# A three-helix minibinder against an Actinoplanes immunity protein

The binder covered a surface of helices, strands and loops on an Immunity protein 63 domain-containing protein from Actinoplanes, where aromatic and aliphatic side chains lay among charged ones. All structures and binding outcomes here were computed, and none was measured.

Target sequence: MFKRDAGPSALEREIRRLGALIGAEESDLVSFEHRDGGRPCVAVDEDGVYRWWVTERGRELEHRETRDRDEILYWSLAYTTWTMGGAWALRHPVAGEEQRVARWRKQFELLGVLNPDWPSRCRAELITKLSPAHLPEGGIPPADDRRD

Starting binder, 69 residues: VDEEELREEMIRRFLQLFRFFEIDGDVDKFFDYERKFRKIAESGDEEEFEELYEEAMEDLLEKRERYRQ

Here is the predicted structure of the unmutated complex.
């Protein structure tokens, strides 16, 4: 008769904990259950493989797997901070500055609260994804605003 | 009262979709959609938002099918 409820996974608890450190709302987080509509979903299977997937209108837009807990945490919080940074940039426009620059600057700030290595990693990944012709005039903002 | 919550949800939904335009590097569409969306976010017009969202989603799906070919 006994049934042991597993409760939230360790992954879910850690992602929620990290989100709370930067003031994320529930809707800023990844989904811990499958759902369509563009919100990334994460899970861990019984073999310890972390999965990341995004679907929209029944189509898979993205799929990743890793056994590295730090990887799935980074992917999840990079998404959360991108969303929060985007919302922030929309509410705080800077004359003469592209919205994406303000979004990136805020995203790197939030990532740095969580892990000091994450902003520079996120920036490096962004550089490899954007063609040089599509970079903003001043480039992608620095991940570290201190220059001693 | 729930107008602010609706506006925040519209912002989140668009940002979830908008992430893929940034990944694909489509700068002209990125700026065009961002500009239109910003005006809609300020007005809070749900009908205009859904029209813009559908337009942007169709563009994204069309581009991704082209890449799979």
């Amino acid at each position: 008769m006994f049934k042991r409820d597993a409760g939230p996974s360790a992954l879910e608890r850690e992602i929620r904990r990290l989100g709370a450190l930067i003031g994320a709302e529930e809707s800023d987080l990844v989904s811990f259950e499958h759902r369509d509509g563009g919100r990334p979903c994460v899970a861990v299977d019984e073999d310890g493989v972390y999965r990341w997937w995004v679907t929209e209108r029944g189509r898979e837009l993205e799929h990743r797997e890793t056994r590295d807990r730090d990887e799935i945490l980074y992917w999840s919080l990079a998404y959360t901070t991108w969303t929060m940074g985007g919302a922030w940039a929309l509410r705080h426009p800077v004359a003469g500055e592209e919205q994406r620059v303000a979004r990136w600057r805020k995203q790197f700030e939030l990532l740095g609260v969580l892990n000091p290595d994450w902003p520079s990693r996120c920036r490096a990944e962004l550089i490899t994804k954007l063609s040089p012709a599509h970079l903003p005039e001043g480039g992608i903002p620095p991940a570290d605003d201190r220059r001693d | 009262v729930d107008e602010e919550e609706l506006r925040e949800e519209m912002i989140r939904r668009f940002l979830q979709l908008f992430r893929f335009f940034e990944i694909d590097g489509d700068v002209d569409k990125f700026f065009d959609y961002e500009r239109k969306f910003r005006k809609i976010a300020e007005s809070g017009d749900e009908e205009e938002f859904e029209e813009l969202y559908e337009e942007a989603m169709e563009d994204l799906l069309e581009k991704r099918e082209r890449y799979r070919q």

The binder's first helix lay across target Y79, W82 and T83, its second ran past target L90 and R103, and its third faced target E56, R57 and R59. Each mutant was made from, and compared with, the best design up to that point, called the parent sequence.

## 1. R19I/R64L

Binder R19 formed a salt bridge with target E62 and rested against Y79 and W82, while binder R64 hydrogen-bonded to the backbone of target L61. With R19I/R64L, the binder was predicted to bind far less strongly. No reliable bound arrangement emerged. Neither hydrophobic replacement could supply those polar interactions, though which loss mattered more was unresolved.

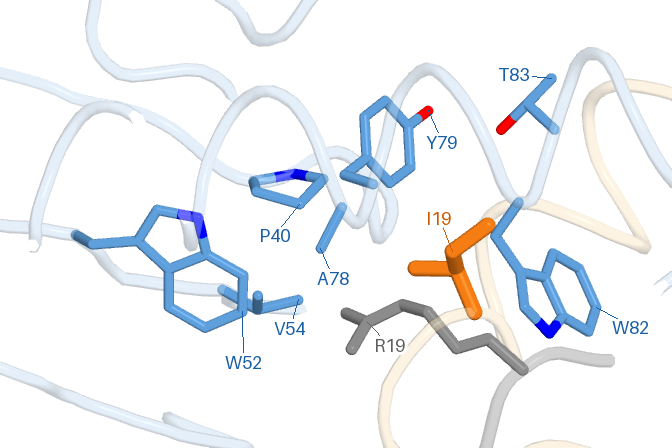
R19I near target Y79, W82 and T83, with the old side chain gray, the new one orange and target residues blue. Only one of the repeated predictions is pictured each time, with dashes for its possible hydrogen bonds; the text counts only contacts that most of the models share.

## 2. R12Y/L61Y

Binder R12 paired with target E25 and D28 and hydrogen-bonded to S27; binder L61 leaned on target R59. Against the parent sequence, R12Y/L61Y was predicted to make a much poorer binder. The complex could not be modelled with confidence, and neither tyrosine could be blamed individually.

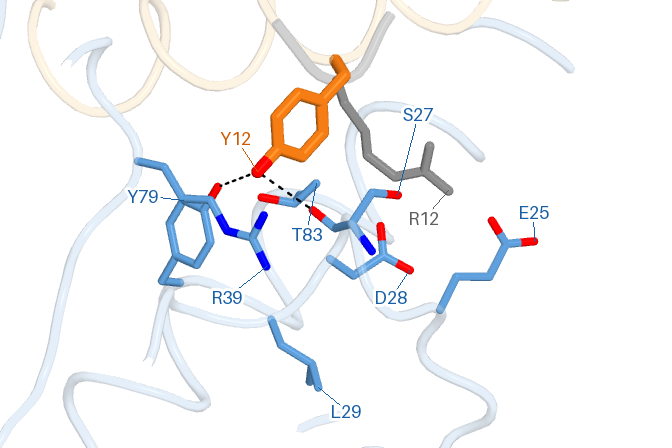
R12Y near target E25, S27 and D28.

## 3. E22D

Binder E22 hydrogen-bonded to target W82 and W104, touched L126 and formed a salt bridge with R103. Once E22D was made, the predicted grip was about as tight as before. The shorter aspartate touched only W82, suggesting that the other contacts were dispensable. E22 stayed.

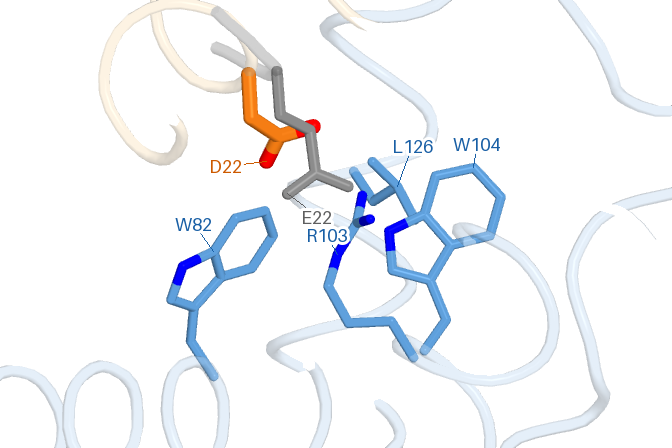
E22D near target W82, R103 and W104.

## 4. F20E/M57V

Binder F20 sat against target V54, L61 and E62, and binder M57 against target E56 and R57. When F20E/M57V was introduced, predicted binding weakened greatly. No dependable placement was found. Both changes reduced nonpolar surface, but their effects could not be separated.

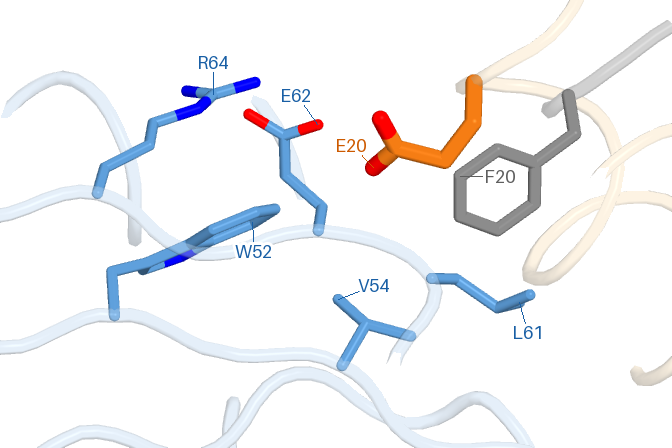
F20E near target V54, L61 and E62.

## 5. Q16R

Binder Q16 touched target R39 and hydrogen-bonded to Y79. The Q16R mutant, modelled in complex, appeared to be a stronger binder and became the parent sequence. Arginine kept those contacts, touched target G38 and donated a hydrogen bond to the backbone of S27. Its longer reach probably outweighed the nearby positive charge of R39.

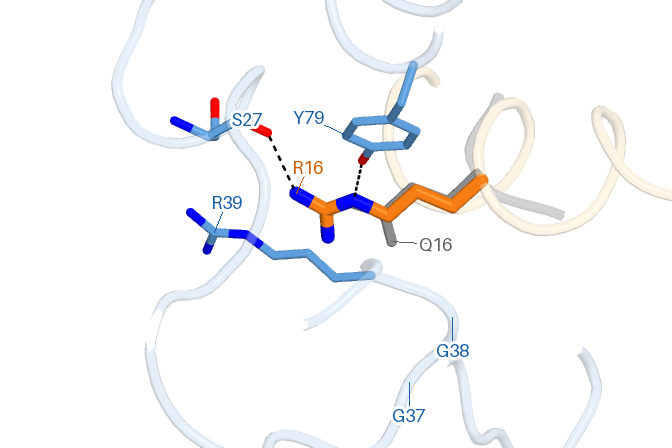
Q16R near target S27, G38, R39 and Y79.

## 6. F30Y

Binder F30 lay against target W82 and R103. With F30Y, predicted affinity was neither gained nor lost. Tyrosine hydrogen-bonded to target R103 and touched R100 but left W82, apparently an even trade. The change was not kept.

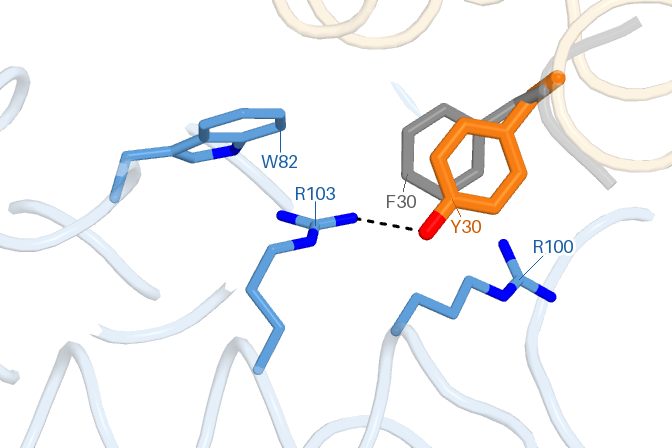
F30Y near target W82, R100 and R103.

## 7. F30L

The same binder phenylalanine, against target W82 and R103, was replaced by leucine. With F30L, the binder was predicted to bind more strongly, and the change was carried forward. Leucine touched only W82, while binder V27 gained contact with target L130. A smaller side chain may have let the second helix settle better, although binder F31 and E34 each lost a contact.

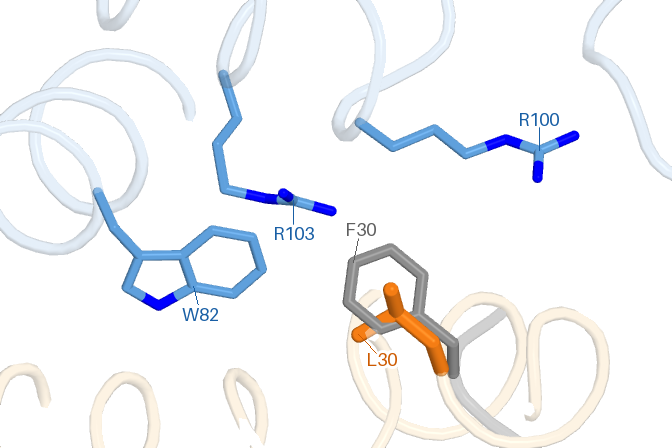
F30L near target W82, R100 and R103.

## 8. Y53G

Binder Y53 hydrogen-bonded to target E56. Against the parent sequence, Y53G was predicted to give a poorer binder. Glycine made no lasting target contact. The missing bond and glycine's tendency to loosen helices were both plausible causes.

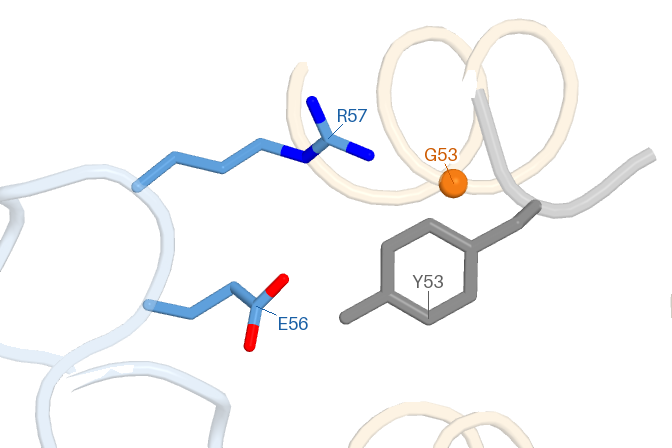
Y53G near target E56 and R57.

## 9. E9N/F20E

Binder E9 had no persistent target contact, and F20 rested on target V54, L61 and E62. Once E9N/F20E was made, the modelled grip was about unchanged, and the parent sequence stood. N9 also stayed clear of the target. E20 touched target L61 and the like-charged E62 but lost V54. The contacts did not explain this tolerance, but F20E was evidently not always as damaging as mutant 4 might have suggested.

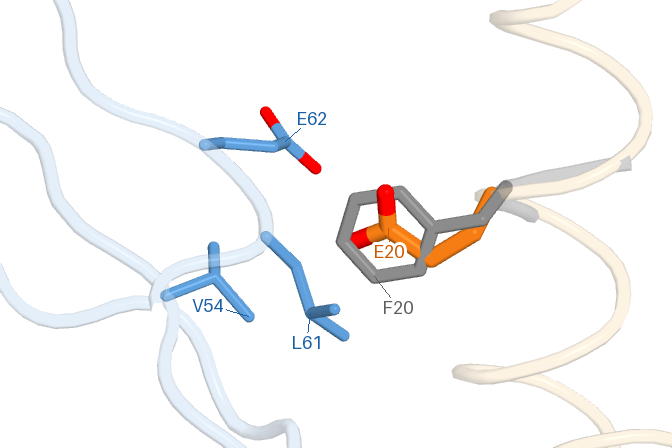
F20E near target V54, L61 and E62.

## 10. I23V/M57R

Binder I23 only grazed target E62 and K129, and binder M57 touched target E56. When I23V/M57R was introduced, predicted binding improved, and both changes entered the parent sequence. V23 remained peripheral. The new arginine formed a salt bridge with target E56, despite lying near target R57 and R59, and binder F18, F31 and E34 gained contacts. The bridge was a plausible source of the gain, but neither change was tested alone.

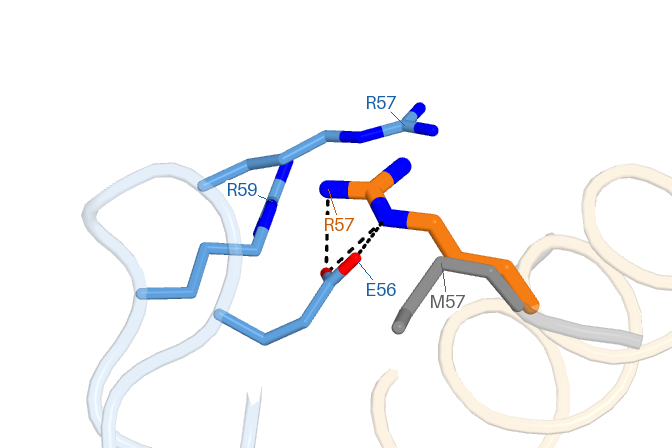
M57R near target E56, R57 and R59.

## 11. E9D/F20T

Binder E9 still had no regular partner, and F20 still covered target V54, L61 and E62. The modelled E9D/F20T mutant appeared to be a much weaker binder. D9 made no lasting contact, and T20 reached only target L61. Poorer coverage of that patch may have contributed, as may the lower helix propensity of both replacements.

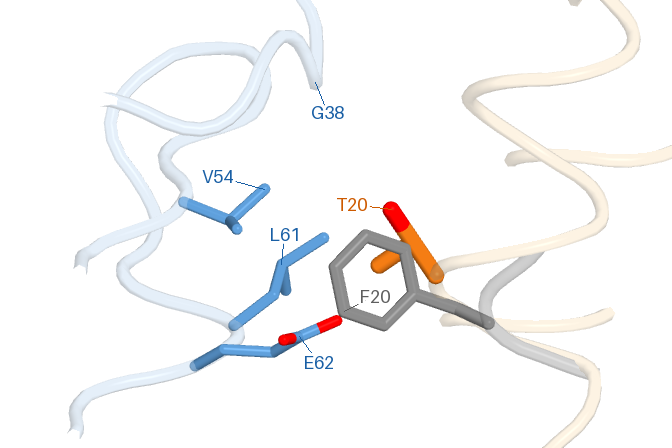
F20T near target V54, L61 and E62.

## 12. R12I

Binder R12 held salt bridges to target E25 and D28 and a hydrogen bond to S27. As a result of R12I, predicted affinity was essentially unchanged, so R12 stayed. Isoleucine gave up all of these and lay against target T83. Exposed salt bridges compete with water, so nonpolar contact may have been an adequate substitute.

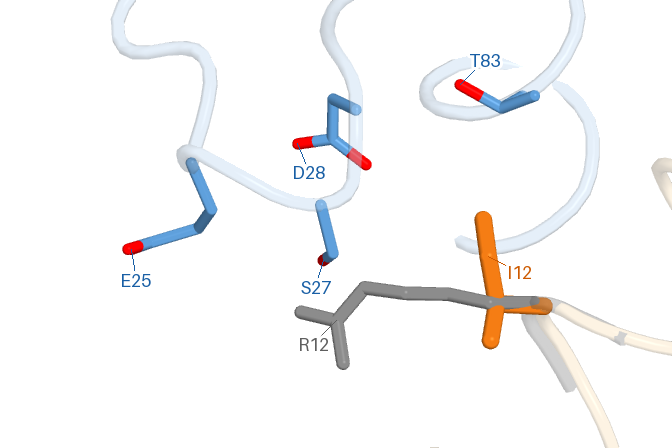
R12I near target E25, S27, D28 and T83.

## 13. V27F

Binder V27 touched target L130. With V27F, the binder was predicted to bind about as strongly, and valine was retained. The ring reached target L126, K129, L130 and H134, but binder F18 lost target W82 and binder E22 lost L126. Gains at this edge may have been offset by losses nearer the center.

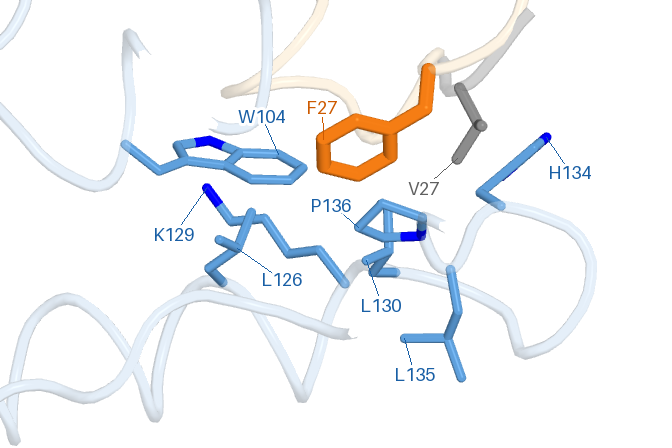
V27F near target L126, K129, L130 and H134.

## 14. E34R

Binder E34 touched target Q99 and R100 and formed a salt bridge with R103. Against the parent sequence, E34R was predicted to be no better or worse and was not kept. Arginine touched only Q99, while binder L30 gained target W104. As with E22D, a single bridge to R103 seemed expendable.

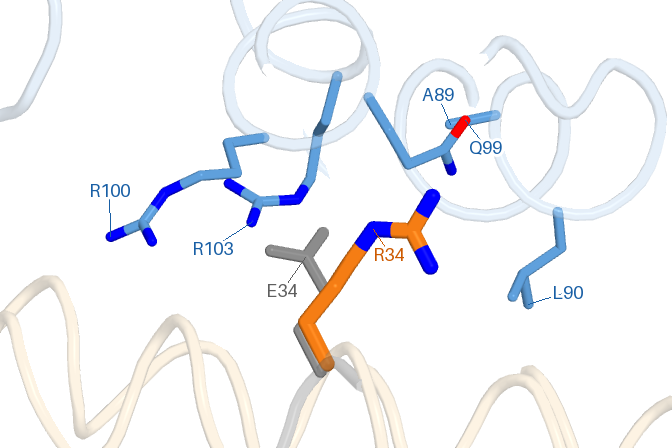
E34R near target Q99, R100 and R103.

## 15. R16G/E54R

Binder R16 contacted target S27, G38, R39 and Y79, and binder E54 formed a salt bridge with target R57. Once R16G/E54R was made, the predicted grip was far looser. G16 merely brushed target G38, and R54 found no stable partner. Either set of lost interactions could have contributed.

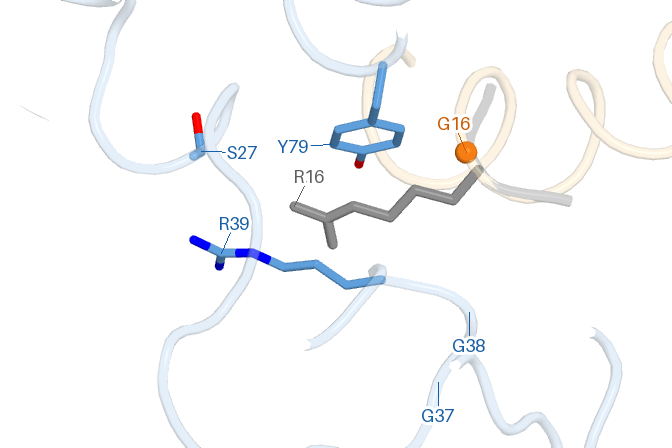
R16G near target S27, G38, R39 and Y79.

## 16. F20T

Binder F20, against target V54, L61 and E62, was changed on its own. When F20T was introduced, predicted binding weakened. Threonine scarcely reached L61 and E62, so it was probably too short for a patch that phenylalanine, and partly glutamate, could cover. The drop was smaller than in mutant 11, implicating E9D there for reasons the contacts did not show.

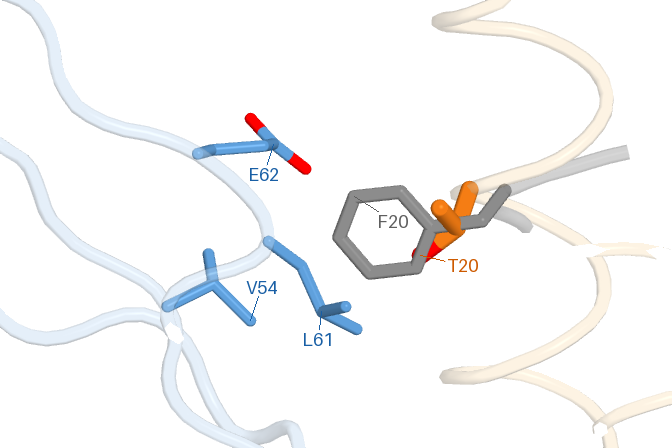
F20T near target V54, L61 and E62.

## 17. R57E

Binder R57 formed a salt bridge with target E56 and lay near target R57 and R59. The R57E mutant, modelled in complex, appeared to be a weaker binder. Glutamate paired with target R57 instead but sat close to the negative E56. Complementing E56 therefore seemed the more useful role, perhaps because binder E54 already paired with target R57.

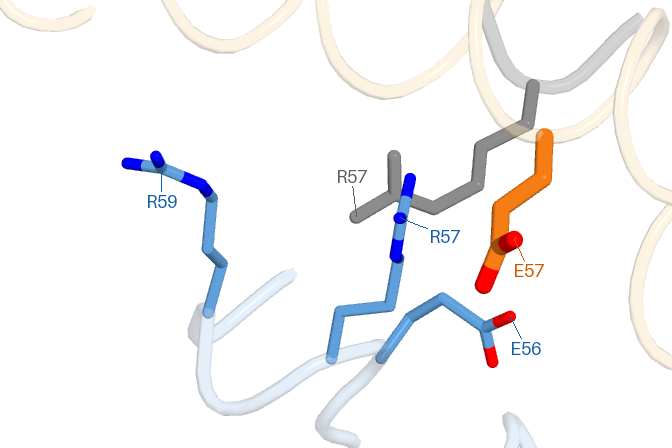
R57E near target E56, R57 and R59.

## 18. F18L

Binder F18 rested against target W82. With F18L, predicted affinity held about level, and phenylalanine stayed. Leucine made only glancing contact with W82, suggesting that this aromatic pairing added little.

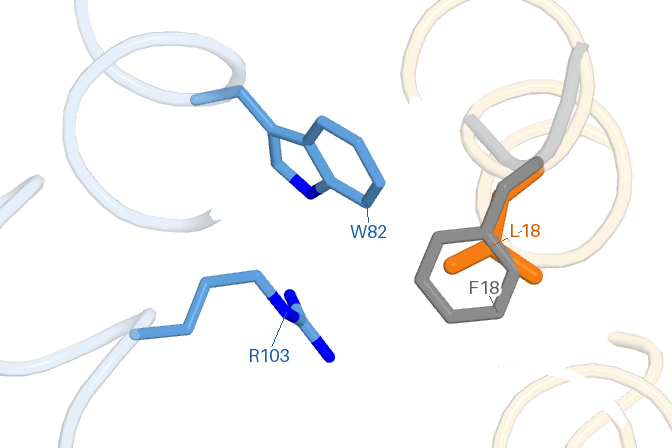
F18L near target W82 and R103.

## 19. E54Q

Binder E54 formed a salt bridge with target R57. With E54Q, the binder was predicted to bind far less strongly. Glutamine, similar in size but neutral, kept no regular target contact. This pointed to the negative charge as important and offered a possible explanation for much of the loss in mutant 15.

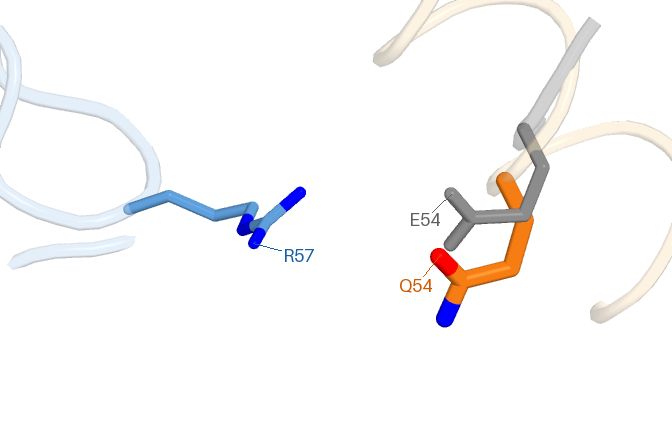
E54Q near target R57.

## The best design

The best design carried Q16R/I23V/F30L/M57R and was predicted to bind far better than the starting binder, with a confidently modelled interface.

Final binder: VDEEELREEMIRRFLRLFRFFEVDGDVDKLFDYERKFRKIAESGDEEEFEELYEEAREDLLEKRERYRQ

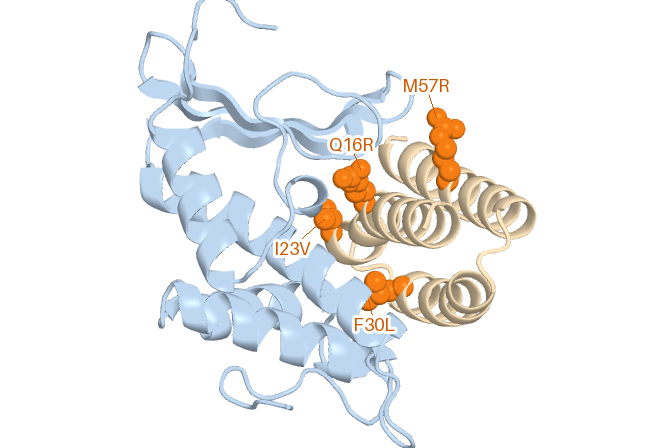
The final complex, with the target pale blue, the binder pale orange and side chains that differ from the start shown as orange spheres.

## What this target wants

The predictions favored charge matching along the binder's third helix: glutamate at 54 for target R57, arginine over glutamate at 57 for target E56, and tyrosine at 53 to hydrogen-bond to E56. On the first helix, they favored arginine at 16, reaching target Y79 and the S27 backbone, and a side chain at 20 long enough to cover target L61 and E62, with phenylalanine the best-supported choice. At binder position 30, leucine was preferred to either aromatic residue tried, although it held no steady target contact in the final model.

Binder I11, L15 and R19 also lay against the target's central helical surface, but their individual importance was not established. Binder positions 12, 18, 22, 27 and 34 each tolerated a substitution, so gaining or losing a contact did not by itself foretell an outcome. The predictions argued against removing the negative charge at 54, placing an acid at 57, glycine at 53 or threonine at 20. The pairs R19I/R64L, R12Y/L61Y and F20E/M57V were also strongly disfavored, though no single change in them could be held responsible.